# Mutations in a nanobody designed against GTP cyclohydrolase 1 type 2 homolog

Target, GTP cyclohydrolase 1 type 2 homolog: MAQLSDIIAWCNQTLKAHEFRDYAPNGLQIEGTAEVRKILCAVTASQDAIDAAISAKADLLLVHHGYFWKGEPYPITGMRGNRIKSLIKHDISLVGYHLPLDSHPTLGNNAAIAEILELENIEALDPSERNPIGNIGYLNKPISPQDFKAFLSERLGFDAIHLDAQKTNIQKVGFCTGAAQDFITKAAEQNCDAYISGEVSERTFYEAKELDVHYYACGHHATERYGVQRLAKAISEQFNIEYSYFELNNPI

Starting nanobody (both chains numbered sequentially): DVQLQESGGGSVQAGGSLTLSCTASGLLIRFQRMGWYRQAPGKERELIATISWSGKAKYKDSVQGRFIITRDNTGDNTKSTVTLQMNRLKPEDTAVYYCNTYNYPTLIDTWGQGTRVTVSS

In silico complex, binder last:
Amino acid sequence: MAQLSDIIAWCNQTLKAHEFRDYAPNGLQIEGTAEVRKILCAVTASQDAIDAAISAKADLLLVHHGYFWKGEPYPITGMRGNRIKSLIKHDISLVGYHLPLDSHPTLGNNAAIAEILELENIEALDPSERNPIGNIGYLNKPISPQDFKAFLSERLGFDAIHLDAQKTNIQKVGFCTGAAQDFITKAAEQNCDAYISGEVSERTFYEAKELDVHYYACGHHATERYGVQRLAKAISEQFNIEYSYFELNNPI
Amino acid sequence: DVQLQESGGGSVQAGGSLTLSCTASGLLIRFQRMGWYRQAPGKERELIATISWSGKAKYKDSVQGRFIITRDNTGDNTKSTVTLQMNRLKPEDTAVYYCNTYNYPTLIDTWGQGTRVTVSS
Repeated sequence: MAQLSDIIAWCNQTLKAHEFRDYAPNGLQIEGTAEVRKILCAVTASQDAIDAAISAKADLLLVHHGYFWKGEPYPITGMRGNRIKSLIKHDISLVGYHLPLDSHPTLGNNAAIAEILELENIEALDPSERNPIGNIGYLNKPISPQDFKAFLSERLGFDAIHLDAQKTNIQKVGFCTGAAQDFITKAAEQNCDAYISGEVSERTFYEAKELDVHYYACGHHATERYGVQRLAKAISEQFNIEYSYFELNNPI
Repeated sequence: DVQLQESGGGSVQAGGSLTLSCTASGLLIRFQRMGWYRQAPGKERELIATISWSGKAKYKDSVQGRFIITRDNTGDNTKSTVTLQMNRLKPEDTAVYYCNTYNYPTLIDTWGQGTRVTVSS
């Protein structure tokens, strides 16, 4: 059993949350019980994730995608209201880490992708960023674009969408999880052979061809399910409390 | 859907050598990390060697320099043969040896049935 305030302080310090200008609050979003025995982690704080937390008797729901995004209306009604009422009724805290959990060099979503794909010599995708949310890495040996598609699909568990380019070998790989398809221009500037993100836009088809960077959409959910699990595990080890992960098959 | 079959176990005198083989099949087995674990009587199963999709090997300190893991991906993405050459065997190497692959999306290990190695002094 651990204090909620100690967990939040530890996470904020570990992830350097105050160093990020983000689109939603990082840290505590909905306050529940002060004493935490069990964490449930999930990518997104959906009603299904809340219901799973209730069933698991979790005291804290830890997510990558929480609430209170910029531009959301202030009144708490409808779907958002139902989610928040469920959390409050069951005294469950909601804690979310967005960009800090993408960026962190060992716990983060990008760090997990680099490890899963066995990429070496990790650098920032945008060298001007103090806390990069995208990276570059190198495969141990060159691979064809077709074989790379199969490799990605196997390792990330999503049938990758491949937008073709001219290069016949992939070794230098740019990557940024989630909906970062527009960073293909940064990958081109860094002379990457391929660029990986989660989602894809209609315009990405032309950009891949014209910039000569193979593009792979590997799933927003599939590329971002590891950070919350790594963070939950780290919290569990630090505070000697239980955690579990809730998976929902999101095809995006 | 992954099938793993070990072979090559047996009895050998200390200082001897054995070669274990694992034939692996699965839809994209070529791209999976594969490895060898062993379980001595009364002990936990322990990882002793891994080999990446590209052939890069890693070893536990207790077998480094004595064991060599290699991999041959035959012709397509669905089959792989992984070999463990075990040299300068010691009685402490007596165990059941399991071929292994790891599923990154689910974080689940898959195991073969195992092959027994006995090293007598």

All structures and outcomes below were computed by a prediction model, and none was measured.

## 1. S52→E and Y104→P

The mutant combining S52→E in CDR2 with Y104→P in CDR3 was far less likely to bind than the starting design, by the model. Binder S52 had grazed target E118, and Y104 had packed against target I116 and R155. The mutant could not be placed reliably. Repulsion between glutamates or loss of the aromatic ring may have been responsible, but the two were not separated.

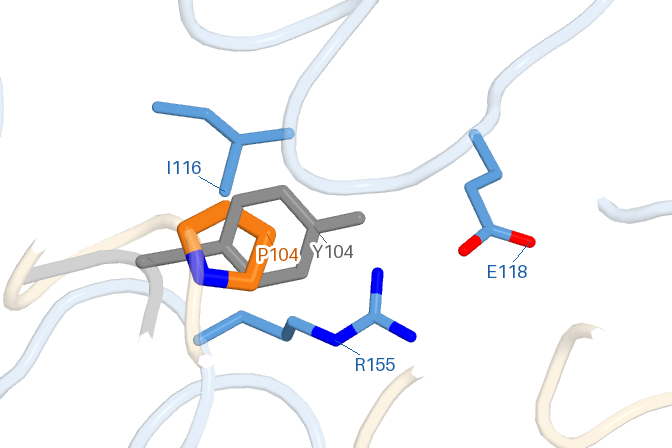
Y104→P, overlaid on the earlier design's pose near target I116, E118 and R155, with the old side chain gray, the new one orange and target residues blue. Dashes in these pictures mark polar contacts in a single prediction; the discussion ignores those that don't recur across predictions.

## 2. Y104→N

With Y104→N alone, predicted binding was much weaker than for the starting design. The tyrosine had rested against target I116 and R155, whereas the asparagine mutant had no dependable binding orientation. A small polar amide probably could not replace a broad ring, which can cover both a hydrophobic side chain and the flank of an arginine.

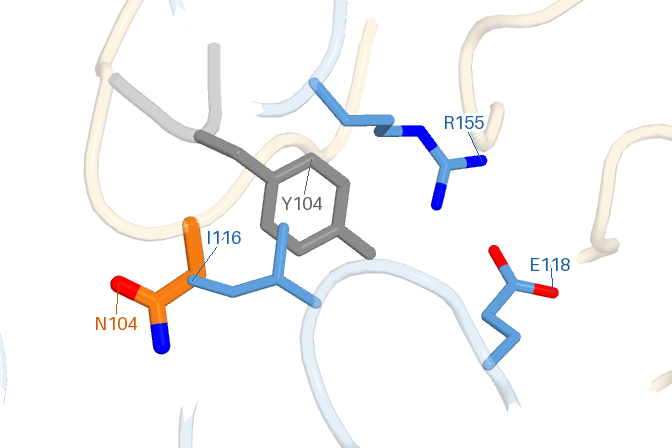
Y104→N beside target I116, E118 and R155.

## 3. R30→L and R33→Q

Two CDR1 mutations, R30→L and R33→Q, were together strongly disfavored by the calculation. Binder R30 had formed a salt bridge with target D147, while R33 had only brushed target R155. The model could not settle on a complex. Loss of the salt bridge was a plausible cause, although both mutations removed a positive charge and either could have mattered.

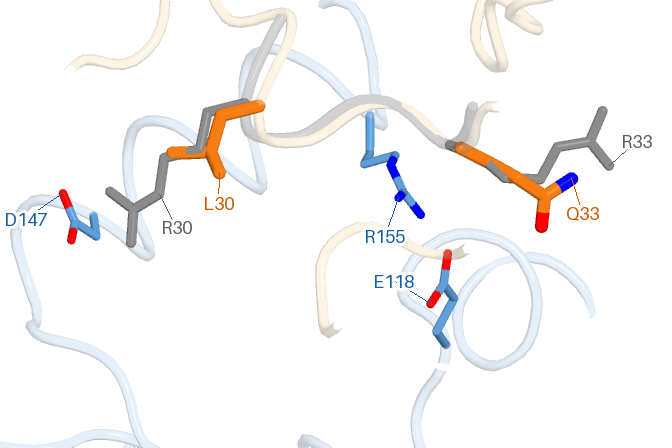
R30→L and R33→Q near target E118, D147 and R155.

## 4. R30→Y

R30→Y was expected to hurt binding, so the starting design remained the best design so far. The tyrosine gave up the salt bridge with target D147 and made only marginal contact with target K141. As with leucine in the preceding mutant, an uncharged side chain apparently offered little in place of the charge pair.

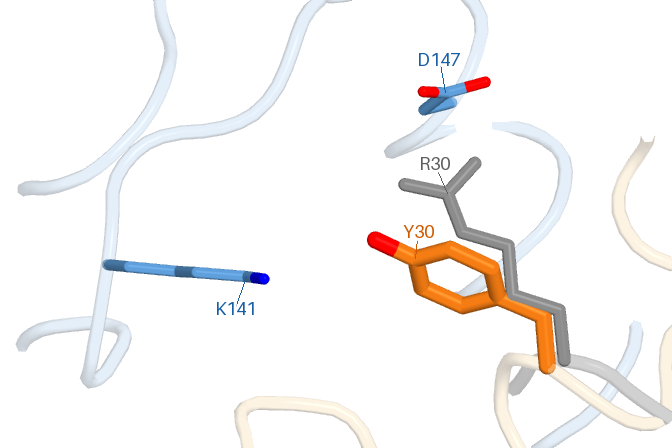
R30→Y with target K141 and D147.

## 5. F31→H and Y104→E

The combination of F31→H in CDR1 and Y104→E was predicted to be highly damaging. Binder F31 had packed against a target helix at D147, A150, F151 and E154, with its backbone hydrogen-bonded to target R155. Y104 had covered target I116 and R155. The mutant's position on the target was uncertain. Both mutations made a packing residue more polar, and their shares of the loss were unknown.

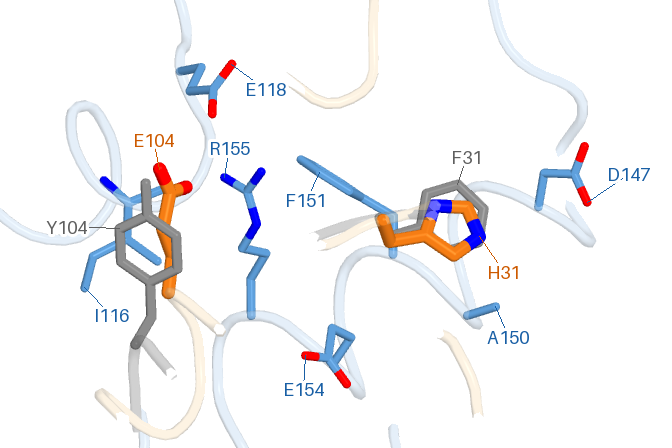
F31→H and Y104→E, overlaid on the earlier design's pose near target I116, A150, F151, E154 and R155.

## 6. S54→D

S54→D in CDR2 was favored by the calculation and became the best design so far. The serine had hydrogen-bonded to target N140 and packed against N140 and K141. The aspartate kept the packing on K141 and made a backbone hydrogen bond to it, while binder S52 gained a hydrogen bond to target E118. A better-seated CDR2 may have outweighed the new carboxylate's proximity to the similarly charged E118.

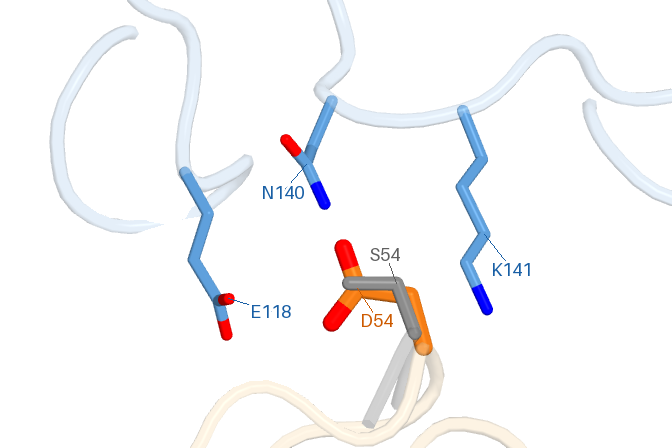
S54→D among target E118, N140 and K141.

## 7. M34→I and W53→Y

Adding M34→I in CDR1 and W53→Y in CDR2 made predicted binding stronger, and both mutations were carried forward. Neither residue at binder position 34 touched the target consistently. At position 53, tryptophan had packed against target I143 and F151, and tyrosine retained only F151.

Binder R33 now packed against target E118 and formed a salt bridge with it, despite lying near the positive target R155. That pairing may have explained the gain, but it could not be assigned to either mutation.

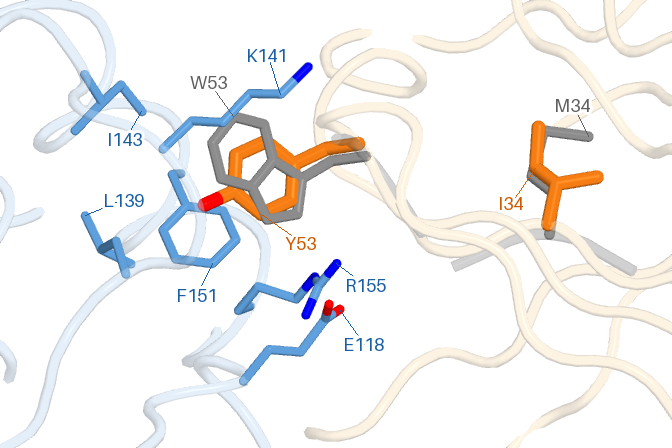
M34→I and W53→Y, with target E118, I143, F151 and R155.

## 8. L28→I

L28→I in CDR1 left the nanobody less likely to bind, by the model, than the best design so far. Leucine and isoleucine both packed against target E154, so the contacts did not explain the difference. Isoleucine branches closer to the backbone, which may have suited the loop less well.

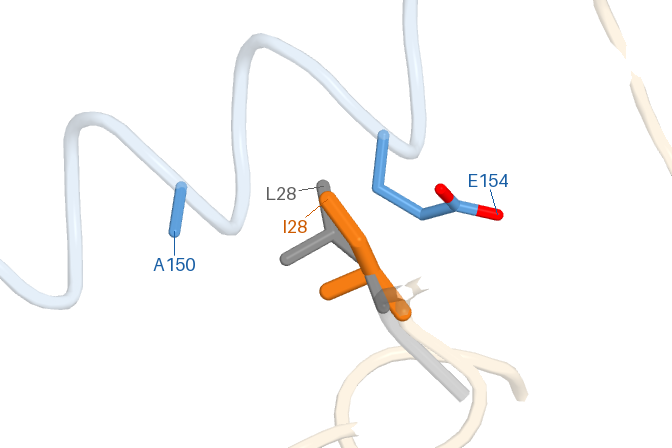
L28→I next to target A150 and E154.

## 9. I29→V and Q32→R

The CDR1 pair I29→V and Q32→R was predicted to be advantageous, and this mutant became the best design so far. Binder position 29 had no persistent target contact before or after. Q32 had packed against target E154 and hydrogen-bonded to it, whereas R32 kept the packing and formed a salt bridge. Pairing a positive charge with the glutamate was the likelier source of the gain, although an indirect effect of V29 was not excluded.

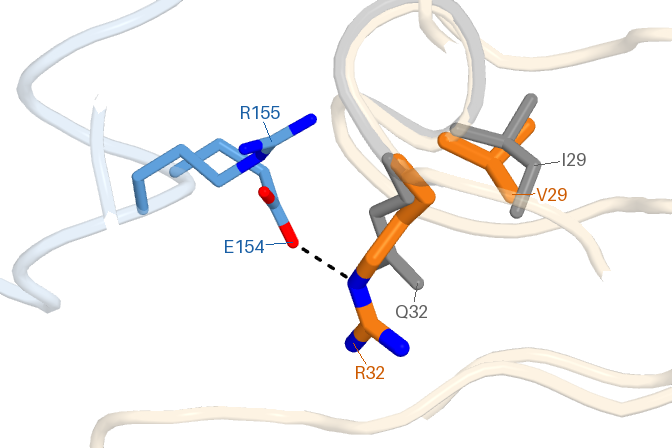
I29→V and Q32→R, with target E154 and R155.

## 10. K56→T

K56→T in CDR2 was predicted to be tolerated, with no clear change, and was not retained. The lysine had formed a salt bridge with target E120 and packed against target N140. Threonine instead hydrogen-bonded to N140, while binder D54 lost its own hydrogen bond to that residue. D54 gained packing on target K141, and binder L28 on target S153. These exchanges appeared to balance, suggesting that the E120 salt bridge was replaceable.

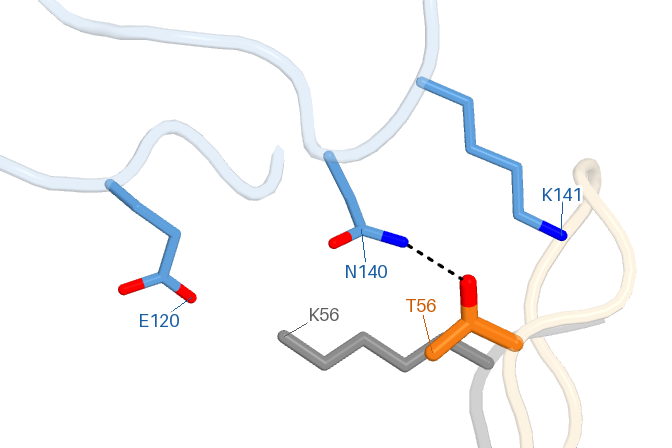
K56→T near target E120, N140 and K141.

## 11. F31→L and K56→N

Together, F31→L and K56→N were expected to hurt binding relative to the best design so far. Binder L31 kept the packing on target A150 and E154 and the backbone hydrogen bond to R155, but no longer reached D147 or F151. Binder N56 packed against target N140 without the E120 salt bridge, and binder R30 lost its salt bridge with D147. Because threonine had been tolerated at position 56, loss of the F31 ring was the more probable cause, though it was not tested alone.

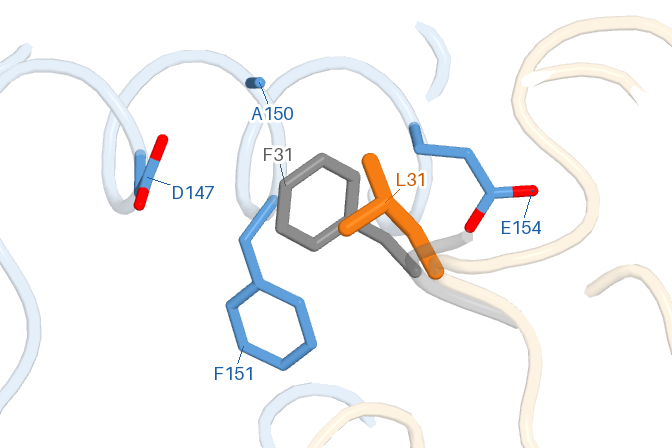
F31→L against target D147, A150, F151 and E154.

## 12. F31→S and Y104→F

For the mutant carrying F31→S and Y104→F, predicted binding was far weaker. Binder F31 had covered the target helix from D147 to E154, and Y104 by this stage packed against target Y226 as well as I116 and R155. No trustworthy complex emerged. Serine removed an entire ring and phenylalanine only a hydroxyl, which pointed toward position 31 but did not establish that F104 was harmless.

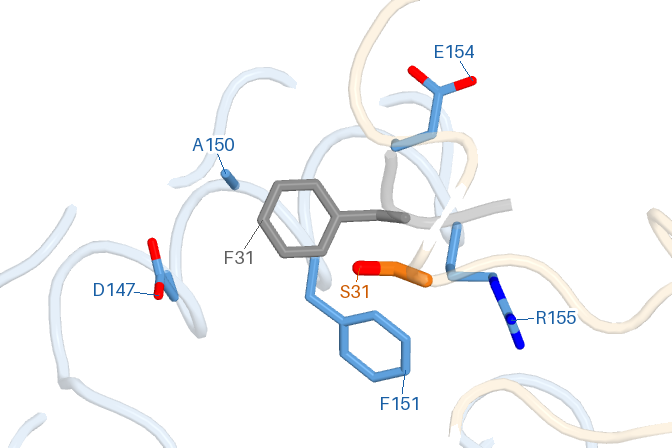
F31→S with target D147, A150, F151, E154 and R155.

## 13. R32→K and L107→Q

R32→K, combined with L107→Q in CDR3, left the nanobody about as likely to bind, by the model, and neither mutation was kept. Like arginine, binder K32 packed against target E154 and formed a salt bridge with it, suggesting that either basic residue could serve. Binder L107 had scarcely reached target Q229. Glutamine hydrogen-bonded to it, without a net benefit to the double mutant.

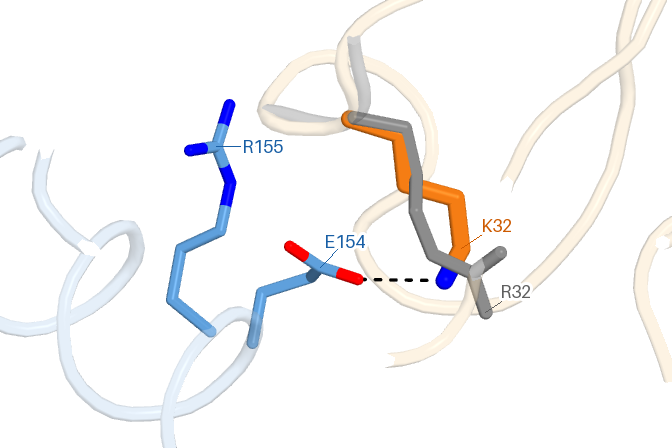
R32→K beside target E154 and R155.

## 14. L28→V

The calculation disfavored L28→V relative to the best design so far. Valine packed against target E154 as leucine had, so the contacts again gave no explanation. Both valine and isoleucine branch at the β-carbon, suggesting that leucine's shape mattered here beyond its hydrophobicity.

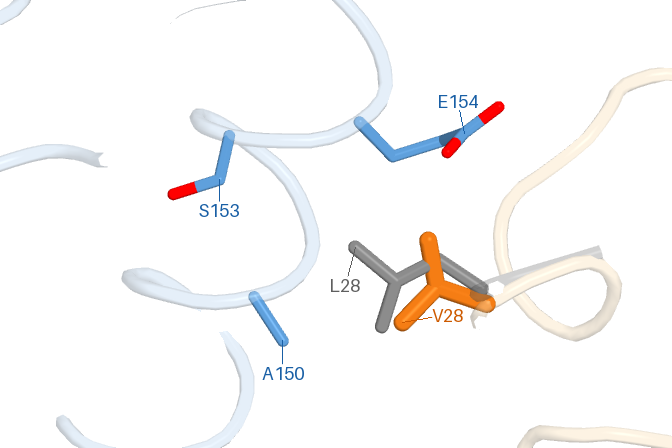
L28→V near target A150, S153 and E154.

## 15. Y53→E and P105→I

Y53→E together with P105→I in CDR3 was predicted to be damaging. Binder E53 still packed against target F151 and gained a salt bridge with R155, but lay near the negative target E118. Binder I105 kept proline's packing on target L156 and G157 and lost that on R155.

Elsewhere, binder Y104 gained a backbone hydrogen bond to target Y226, and binder R33 lost both its packing on E118 and its proximity to R155. Charge repulsion, reduced packing or loss of proline's rigidity may have outweighed the new bonds.

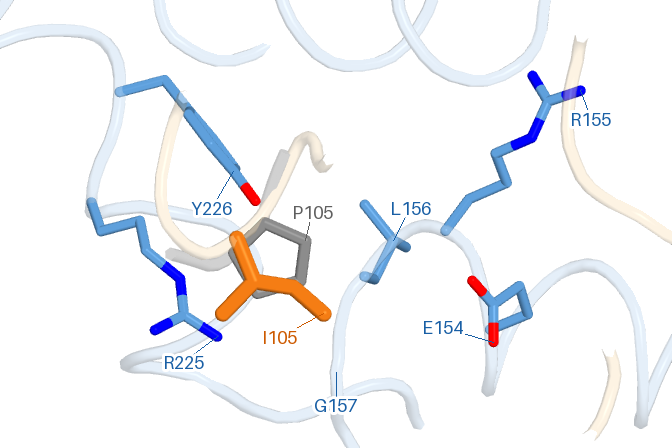
P105→I near target R155, L156, G157 and Y226.

## 16. D54→G

D54→G made predicted binding much weaker than for the best design so far. The aspartate had been hydrogen-bonded to target N140 and, through the backbone, to K141. Glycine barely reached K141, and binder S52 lost its hydrogen bond to target E118. Binder Y104 gained a backbone hydrogen bond to target Y226, which evidently did not compensate. Unlike serine or aspartate, glycine has no polar side chain, and its flexibility may have loosened CDR2.

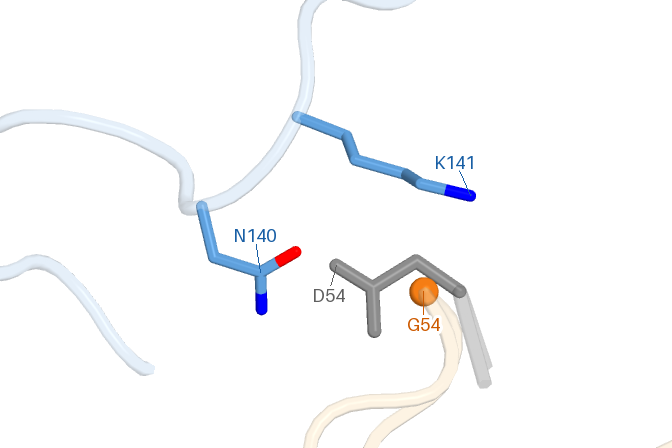
D54→G beside target N140 and K141.

## Final design

The best design overall was mutant 9, which carried I29→V, Q32→R, M34→I, W53→Y and S54→D. By the model, it was far more likely to bind than the starting design, and its interface was predicted with confidence.

Final nanobody: DVQLQESGGGSVQAGGSLTLSCTASGLLVRFRRIGWYRQAPGKERELIATISYDGKAKYKDSVQGRFIITRDNTGDNTKSTVTLQMNRLKPEDTAVYYCNTYNYPTLIDTWGQGTRVTVSS

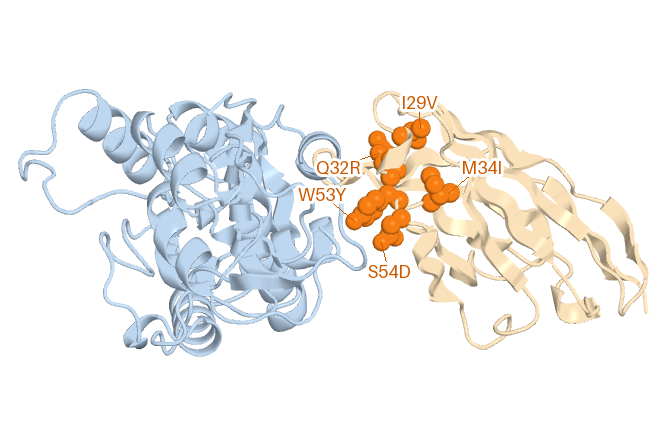
The final complex, with the target pale blue, the binder pale orange and side chains that differ from the start as orange spheres.

## What the predictions favored for this target

The predictions favored aromatic packing supported by charge pairs. Binder F31 lay against the target helix at A150 and F151, Y53 against F151, and Y104 against I116, R155 and Y226, with P105 on target R155 to G157. Every mutant that replaced F31 or Y104 fared worse, although only Y104→N was tested alone.

Positive side chains suited the target's acidic residues: binder R30 for D147, arginine or lysine at 32 for E154, and R33 for E118. The pairing of binder K56 with target E120 appeared less important. At binder position 54, aspartate was preferred against the target N140–K141 loop, with S52 bonding to target E118.

The calculations argued against glycine at binder position 54, β-branched replacements for L28, uncharged residues at 30, and small or strongly polar replacements at 31 and 104. Less certainly, they also disfavored glutamate at binder positions 52 and 53, close to target E118.